Antibody Fv design against tellurite resistance protein TerB

An arginine in a loop between helices is the most distinctive residue of this site on tellurite resistance protein TerB from Rhodobacterales. An aspartate lies in the same loop, and the nearby helices present hydrophobic side chains and glutamates.

Target sequence, possibly a single domain: MPFILALLGIIVTAYFWANRARNAGNVARDIVDMAGDVRLAARRFGFTRKANVHPVESIEDPDIAAASLAHAFVALDEMPSKDQQQIMLIQLRSVLRVDQETAQELLVLGTWLVNECGGPMPAITRIAKKLYRLQGASALEPVTEILTGIKKAEGEAMSQRQEEALSEIRTILRVR

Starting Fv: VH: EVQLVESGGGLVQPGGSLRLSCAASGFTFDFFIMSWVRQAPGKGLEWVSVIYSTGITYYADSVKGRFTISRHNSKNTLYLQMNSLRAEDTAVYYCARLLYDDNVWGQGTTVTVSS VL: DIVMTQSPSFLSASVGDRVTITCRASQGSIRKLAWYQQKPGKAPKLLIYAASNLASGVPSRFSGSGSGTEFTLTISSLQPEDFATYYCQQQHSWSTITFGQGTKLEIK

A model of the two together, with the target as the first chain:
């Protein structure tokens, strides 16, 4: 499908950016796996990119929006470590009530969507607004559970950027 | 291993109160959403309440205002305070960790509400 | 709220029979549907999640299908240990879940 091919092109671009931060030993395999994983995740969730709109506007499943916010929140200071990815998966399974494979695919798609927003902070604002349109203020408490649960599981305090992001999410998802 | 053990059930008159407890072991209790599910004699399963690790709660309409779910994370214990009990609250009450692909249930504790 | 209605409420069948149980939602597209088996005096056991995925340790004679508002559980060749009560369960939003009323499967 044309949208899947567009997603693949975007993933290849993101791969080049990430690869400059890593050793070259797994470059070809990582590119193929990431591109394939995003394509499969998009198909699994029925994610079809609408023509002439930002990819975030094509989100129709709130699980995608929530997983994208979790990734953006953790990535505010640096790329998520494997330990942070596992903690995110636990929170997604618990709060969204999805299985392990679904949580993994949500994060794959969420990582791509965050990159489409130009980074974690622009993603927080744009995706929280989309989530409000999908689910309204009822999304606030589950999203708060995911984000604060990640920091509780890590045993670390939120960074200043993470505190600001949580405050922004609360403002966007709040009923007023 | 992973275990949930309910206690506190018993016989109570209509209008009375009971507090159920659920002791959790074998997993990091703090990280998980916990639920109560009940089953009246000869009837089906009815979800009762859920509590998030942060303390946020939701209730089925049938118990809202009368039941209070709570947790004590450092004691690995889930609670259900049941007030203003009615005959229709008679059931086996299960403590549960309901992940979509992996569920853990307690053995249940019986609450009987009758005159 | 969404009501989940199972059909039939009772089913009598023999070992070796093929059995189909249907679950219908009152509205909406069900995102997260599961099937449970419960034997007398025991807690429920997860059989199927995501409408069609077998839970760990569940025999392949169990299968699930469906989407939207209608879902089925099929037992392809009934075994003696399959006589139990079966429930469908769905989750709408992230905060609440709903069970069907149950289908009791008895030996003929």
């Amino acid at each position: 499908m044309p949208f899947i091919l567009a997603l693949l092109g975007i993933i290849v671009t993101a791969y080049f950016w990430a690869n400059r931060a890593r050793n070259a030993g797994n470059v070809a395999r990582d590119i193929v796996d990431m591109a394939g994983d995003v394509r499969l995740a998009a198909r699994r969730f029925g994610f079809t990119r609408k023509a002439n709109v930002h990819p975030v506007e094509s989100i129709e499943d709130p699980d995608i929006a929530a997983a994208s916010l979790a990734h953006a929140f953790v990535a505010l200071d640096e790329m998520p470590s494997k330990d942070q990815q596992q903690i995110m998966l636990i929170q997604l399974r618990s709060v969204l009530r999805v299985d392990q494979e679904t949580a993994q695919e949500l994060l794959v798609l969420g990582t791509w969507l965050v990159n489409e927003c130009g980074g974690p902070m622009p993603a927080i604002t744009r995706i929280a607004k989309k989530l409000y349109r999908l689910q309204g203020a009822s999304a606030l408490e589950p999203v708060t559970e995911i984000l604060t649960g990640i920091k509780k599981a890590e045993g670390e305090a939120m960074s200043q950027r993470q505190e600001e992001a949580l405050s922004e999410i609360r403002t966007i998802l709040r009923v007023r | 291993e992973v275990q949930l053990v309910e206690s506190g059930g018993g016989l109570v008159q209509p209008g009375g109160s009971l507090r159920l407890s659920c002791a959790a072991s074998g997993f990091t209790f703090d990280f998980f959403i916990m639920s109560w599910v009940r089953q009246a004699p000869g009837k089906g399963l009815e979800w009762v309440s859920v509590i998030y690790s942060t303390g946020i709660t939701y209730y089925a309409d049938s118990v809202k205002g009368r039941f209070t779910i709570s947790r004590h994370n450092s004691k690995n214990t889930l609670y259900l305070q049941m007030n203003s009990l009615r005959a229709e609250d008679t059931a086996v009450y299960y403590c549960a960790r309901l992940l979509y692909d992996d569920n853990v249930w307690g053995q249940g504790t019986t609450v009987t509400v009758s005159s | 709220d969404i009501v989940m209605t199972q059909s039939p409420s009772f089913l009598s069948a023999s070992v070796g029979d093929r059995v189909t149980i249907t679950c219908r939602a009152s509205q909406g597209s069900i995102r997260k549907l599961a099937w449970y088996q419960q034997k007398p005096g025991k807690a429920p056991k997860l059989l199927i999640y995501a409408a069609s995925n077998l839970a760990s340790g569940v025999p392949s004679r169990f299968s699930g299908s469906g989407s939207g508002t209608e879902f089925t559980l099929t037992i392809s060749s009934l075994q003696p240990e399959d006589f139990a009560t079966y429930y469908c369960q769905q989750q709408h939003s992230w905060s609440t879940i709903t069970f069907g009323q149950g289908t009791k499967l008895e030996i003929k």

All structures and outcomes here are computed, and none has been confirmed by experiment. The prefixes H: and L: mark the binder's heavy and light chains, each numbered sequentially, and residues without a prefix belong to the target. Each variant is built on and compared with the current lead, initially the starting Fv.

Variant 1 combines H:F31W, H:F32E and L:I97L. H:Phe31 rests against Ala153, H:Phe32 grazes Ile90 and Ser94, and L:Ile97 grazes Arg97. The combination is predicted to be severely damaging and is dropped. L:Leu97 lies against Arg97, but neither new heavy-chain residue keeps a stable contact, the pose shifts, and H:Asp101 loses its salt bridge to Arg93. A bulkier ring and a carboxylate near Ile90 may suit this surface poorly.

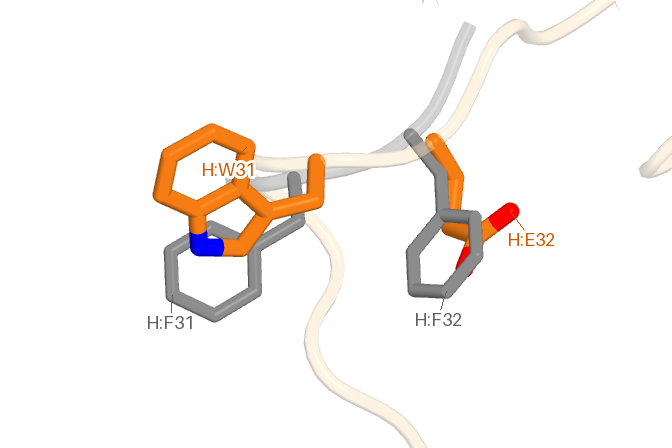
H:F31W and H:F32E, with the old binder laid onto the new pose and no target residue near enough to draw; close-ups show old side chains in gray, new ones in orange and target residues in blue. These views use one predicted model apiece and draw its polar contacts as dashes; some don't hold up in repeat predictions, and the text doesn't count them.

Variant 2 carries H:F32R, H:V50Q, H:Y52R and H:Y58H. H:Phe32 is marginal to the interface and H:Val50 has no stable contact, while H:Tyr52 lies against Pro142 and Glu145 and H:Tyr58 hydrogen-bonds to Glu141. Predicted affinity is lower. H:Arg52 forms salt bridges to both glutamates, H:Gln50 bonds to Arg97, and H:His58 keeps the Glu141 bond. However, H:Thr54 loses its hydrogen bonds to Glu145, which may cost more than the charge pairing returns.

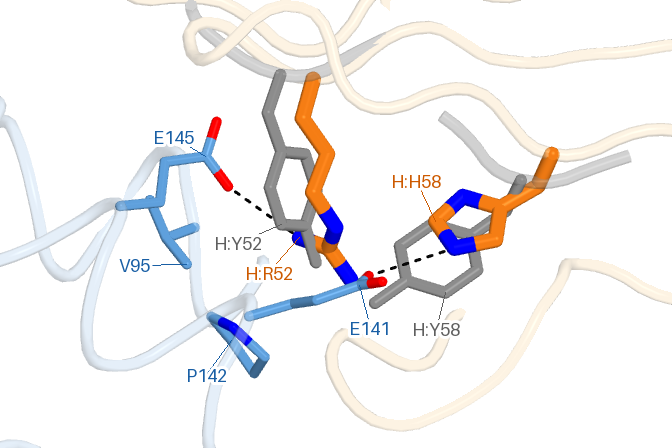
H:Y52R and H:Y58H with Val95, Glu141, Pro142 and Glu145.

Variant 3 introduces H:F32Y, H:S53Y and L:Y49F. H:Phe32 brushes Ile90, H:Ser53 bonds to Glu145 through both backbone and side chain, and L:Tyr49 sits against Asp99. The set is computed to be unfavorable. H:Tyr32 settles on Ile90, L:Phe49 stays against Asp99, and H:Tyr53 spreads over Gln91, Glu145, Gly149 and Lys152. The side-chain bond to Glu145 goes, as does the contact of H:Ile56 with Glu141, but the contacts do not clearly explain the result.

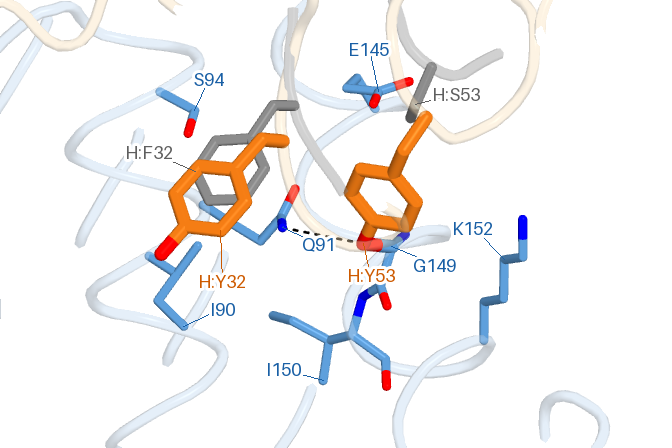
H:S53Y and H:F32Y with Ile90, Gln91, Ser94, Glu145, Gly149 and Lys152.

Variant 4 joins H:F32Y to H:I56L and L:Q91L. Besides the light touch of H:Phe32, the old contacts are H:Ile56 with Glu141 and L:Gln91 with Arg97. The effect is predicted to be deleterious, so the starting Fv remains the current lead. H:Tyr32 again meets Ile90, H:Leu56 only skims Glu145, and L:Trp94 loses a hydrogen bond to Asp63. L:Leu91 still touches Arg97, though a nonpolar side chain may be a poorer neighbor for that charge.

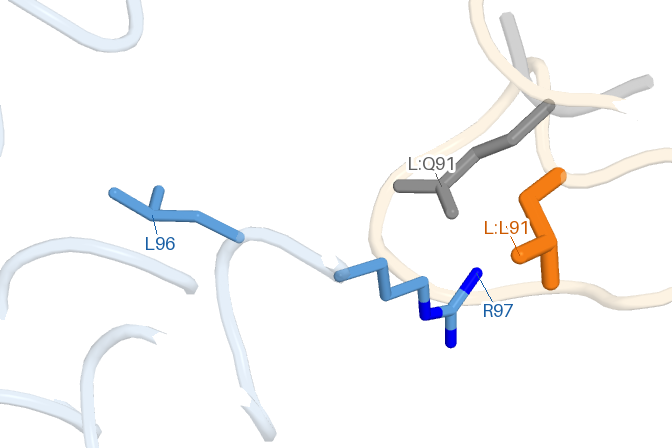
L:Q91L with Leu96 and Arg97.

Variant 5 makes the replacements H:F31Y, H:S53A, H:Y58F and H:L99N. The old residues touch Ala153, Glu145, Glu141 and the Arg93/Ser94 pair, respectively. Together they are predicted to be advantageous, and this becomes the current lead. H:Tyr31 covers Ile90 as well as Ala153, and its backbone bonds to Ser94. H:Ala53 keeps the backbone bond to Glu145, while H:Phe58 and H:Asn99 make only faint contact. The wider reach of H:Tyr31 is a plausible contributor, although it is not tested alone.

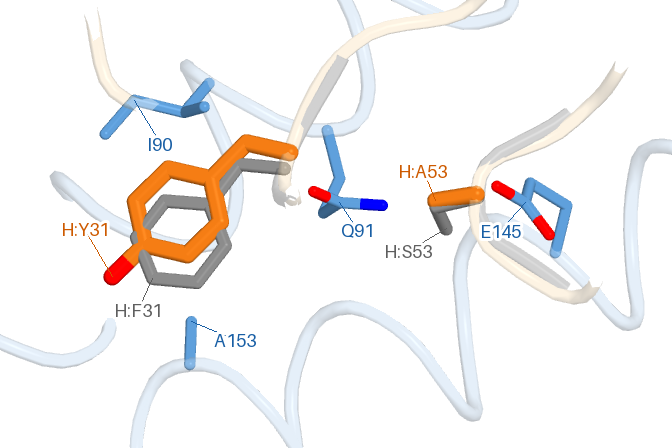
H:F31Y and H:S53A with Ile90, Gln91, Glu145 and Ala153.

Variant 6 is the single replacement L:S93D, at a serine that just reaches Gln135. It is computed to be unfavorable and is not kept. The aspartate only grazes Gln135 and Ser138, and L:Tyr49 loses contact with Asp99. A carboxylate with no positive partner may be costly near this acidic surface.

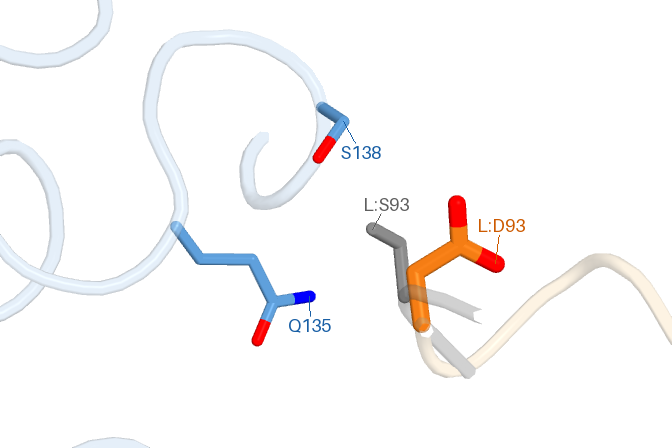
L:S93D with Gln135 and Ser138.

Variant 7 brings together H:F32Y, H:T54S and L:I97Y. H:Phe32 skims Ser94, H:Thr54 touches and hydrogen-bonds to Glu145, and L:Ile97 lies against Arg97. Predicted affinity is higher, and all three replacements enter the current lead. H:Tyr32 rests on Ile90, H:Ser54 preserves the Glu145 bonds, and L:Tyr97 stays against Arg97. That arginine gains hydrogen bonds from L:Tyr36 and L:Gln89 while losing one from L:Gln91, which may accommodate it better. H:F32Y also appears in variants 3 and 4, so it does not secure a gain regardless of its companions.

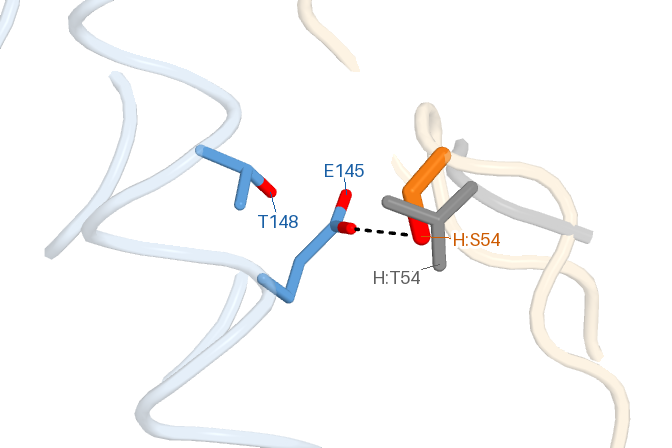
H:T54S with Glu145 and Thr148.

Variant 8 tests H:I33S alone. The isoleucine contacts Val95, and its backbone bonds to Ser94. The replacement is predicted to be beneficial and is carried forward. H:Ser33 itself hardly reaches Ser94, but the pose shifts: H:Tyr31 gains Gln86 and Ile87, and H:Tyr52 leaves Glu141 and Pro142 for Ser94. Removing a branched side chain probably lets the neighboring rings seat better.

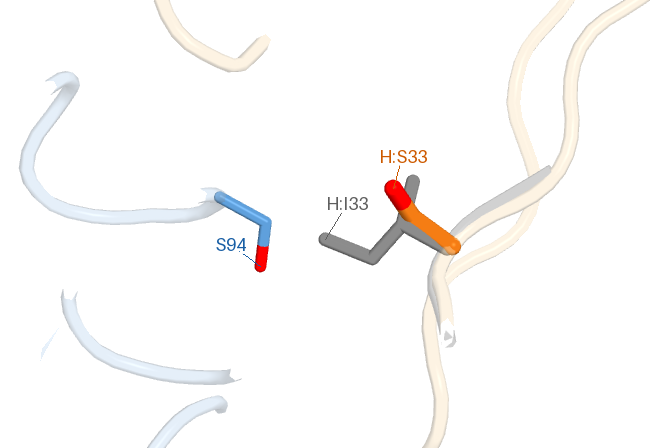
H:I33S with Ser94, the old binder laid onto the new pose.

Variant 9 consists of H:Y31K, H:Y32W, H:S54T and L:Y97L. H:Tyr31 spans Gln86, Ile87, Ile90 and Ala153, and H:Tyr32 touches Ile90. H:Ser54 bonds to Glu145 beside Thr148, and L:Tyr97 bonds to Arg97. Predicted affinity is much lower. H:Lys31 retains only Ile90, L:Leu97 cannot hydrogen-bond through its side chain, and H:Asp101 loses its bond to the Gln100 backbone. H:Trp32 and H:Thr54 both add contact, so the loss of the broad ring at H:31 is a likely factor.

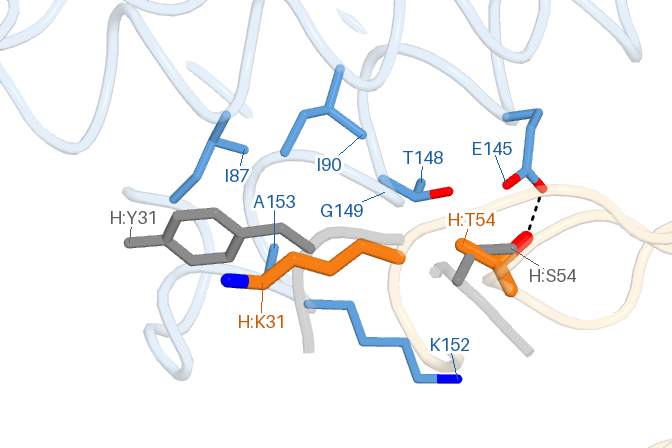
H:S54T and H:Y31K with Ile87, Ile90, Glu145, Thr148 and Ala153.

Variant 10 changes only one residue, L:K32Q. The lysine lies along Arg97 and hydrogen-bonds to the backbone of Leu96 and Arg97. The replacement is predicted to be strongly deleterious. Glutamine still touches Arg97 but loses the backbone bonds. The shorter, neutral side chain apparently cannot substitute for an ammonium group donating to the loop's carbonyls.

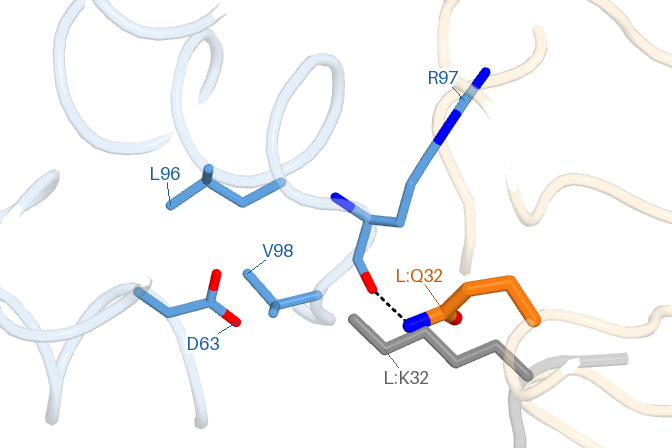
L:K32Q with Asp63, Leu96, Arg97 and Val98.

Variant 11 combines H:D30S, L:S95K and L:Y97K. H:Asp30 grazes Ala153, L:Ser95 has no stable contact, and L:Tyr97 touches and bonds to Arg97. The set is computed to be favorable and becomes the current lead. H:Ser30 fits against Ala153 and bonds to its backbone, and L:Lys95 forms a salt bridge with Glu141. L:Lys97 makes no lasting contact, but L:His92 and L:Trp94 now engage Arg97. Any of these could contribute, and the tyrosine at L:97 appears dispensable in this setting.

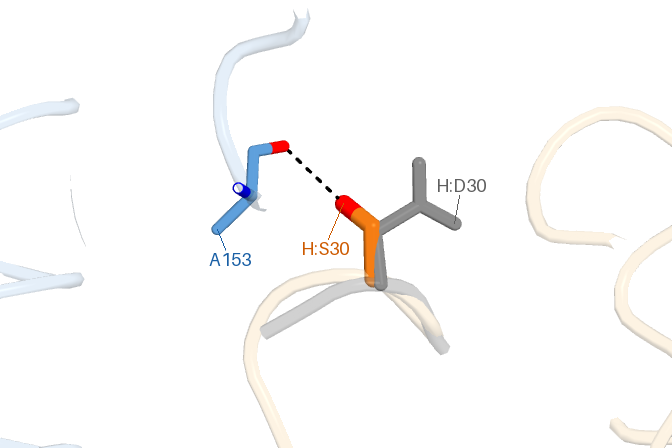
H:D30S with Ala153.

Variant 12 carries H:A53N, H:D102G and L:K95L. H:Ala53 sits against Gly149 with its backbone bonded to Glu145, H:Asp102 brushes Arg93, and L:Lys95 pairs with Glu141. The combination is computed to be highly unfavorable. No reliable pose emerges, so new contacts cannot be read. Crowding near Gly149, a looser loop and removal of the salt bridge are all possible causes.

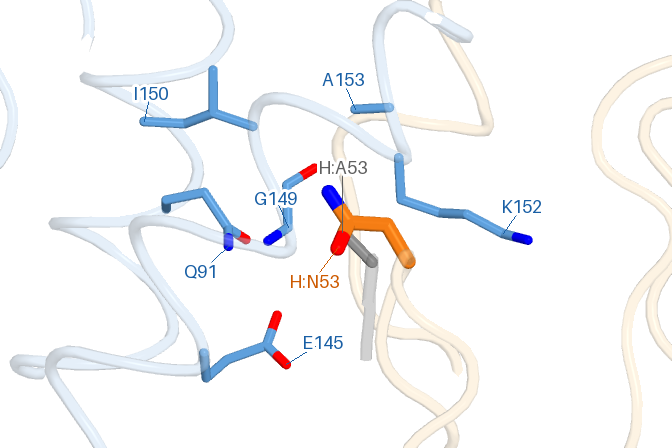
H:A53N with Gln91, Glu145, Gly149 and Lys152, the variant laid onto the earlier design's pose.

Variant 13 introduces H:S30N, H:I56L and H:Y100R. H:Ser30 bonds to Ala153, H:Ile56 skims Glu141 and Glu145, and H:Tyr100 lies along Arg97, Val98 and Asp99, bonding to the Arg97 backbone. Predicted affinity is far lower, and the binder's placement is uncertain. An added arginine close to Arg93 and Arg97 could be repelled, but this cannot be separated from the other replacements.

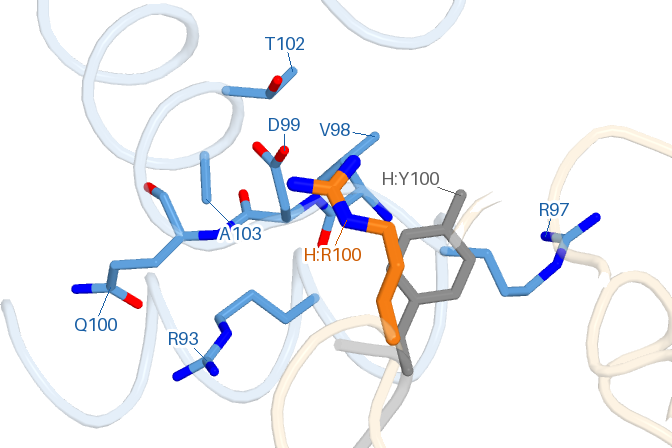
H:Y100R with Arg93, Arg97, Val98 and Asp99, the variant laid onto the earlier design's pose.

Variant 14 makes H:Y31Q, L:Y49N and L:W94I. H:Tyr31 covers the patch around Ile90, L:Tyr49 bonds to Asp99, and L:Trp94 touches Val95, Arg97, Glu141, Pro142 and Glu145. The set is predicted to be very damaging, with no trustworthy pose. Shrinking these aromatic residues together probably removes too much contact surface, though their individual shares are unknown.

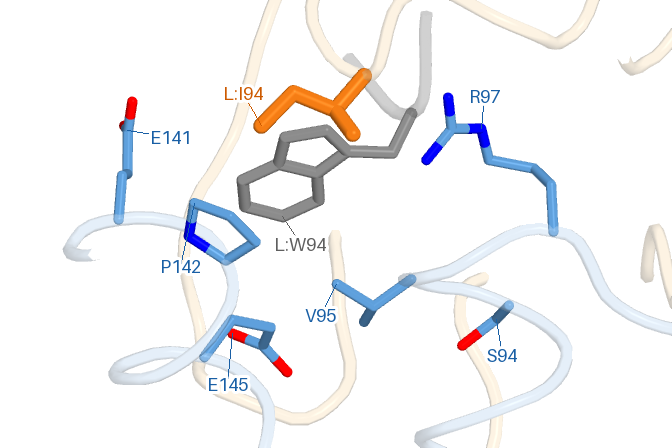
L:W94I with Val95, Arg97, Glu141, Pro142 and Glu145, the variant laid onto the earlier design's pose.

Variant 15 groups H:I56L, H:N99L and H:Y100A. H:Ile56 skims the glutamates, H:Asn99 grazes Ile90, Arg93 and Ser94, and H:Tyr100 lines the Arg97 loop. The result is predicted to be neutral, and the current lead stands. H:Ala100 keeps only Val98, and L:Lys32 loses its bond to the Arg97 backbone. H:Leu56 now rests on Glu145 and H:Leu99 on Arg93 and Ser94, which may offset those losses.

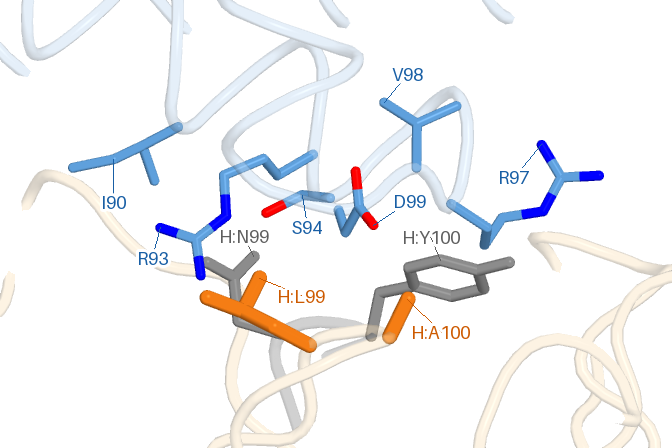
H:Y100A and H:N99L with Ile90, Arg93, Ser94, Arg97, Val98 and Asp99.

The best design overall is variant 11, which accumulates the replacements of variants 5, 7, 8 and 11. Its interface is modelled with confidence, and its predicted affinity is far higher than that of the starting Fv.

Final sequence: VH: EVQLVESGGGLVQPGGSLRLSCAASGFTFSYYSMSWVRQAPGKGLEWVSVIYASGITFYADSVKGRFTISRHNSKNTLYLQMNSLRAEDTAVYYCARLNYDDNVWGQGTTVTVSS VL: DIVMTQSPSFLSASVGDRVTITCRASQGSIRKLAWYQQKPGKAPKLLIYAASNLASGVPSRFSGSGSGTEFTLTISSLQPEDFATYYCQQQHSWKTKTFGQGTKLEIK

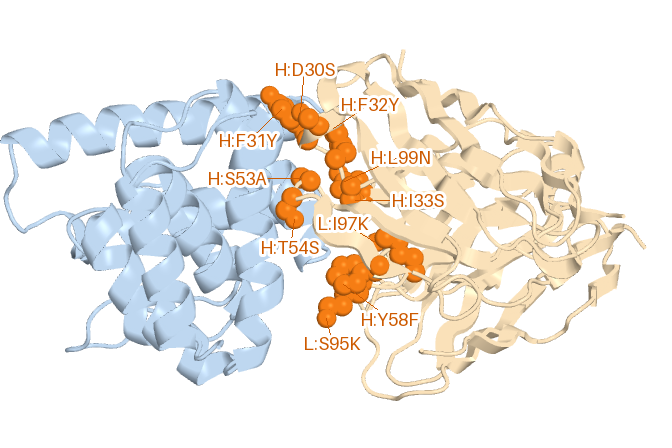
The final complex, with the target in pale blue, the binder in pale orange and side chains that differ from the start as orange spheres.

The predictions favor a binder that holds the Arg97 loop by hydrogen bonds and covers the adjacent helices with aromatic rings. The clearest preferences, each tested singly, are lysine over glutamine at L:32, serine over isoleucine at H:33, and avoiding aspartate at L:93.

Evidence from combined replacements is less certain. It favors tyrosine at H:31 over Ile87, Ile90 and Ala153, and tryptophan at L:94 between Arg97 and Pro142. It also supports small residues at H:53 and H:54 that keep the bonds to Glu145, serine at H:30 against Ala153, and lysine at L:95 opposite Glu141. H:Asp101 pairing with Arg93 and L:Tyr49 bonding to Asp99 complete the modelled interface, while H:Tyr100 can give way to alanine, at least alongside leucines at H:56 and H:99. The predictions discourage enlarging H:53, removing several aromatic residues at once, and adding charges that displace existing hydrogen bonds.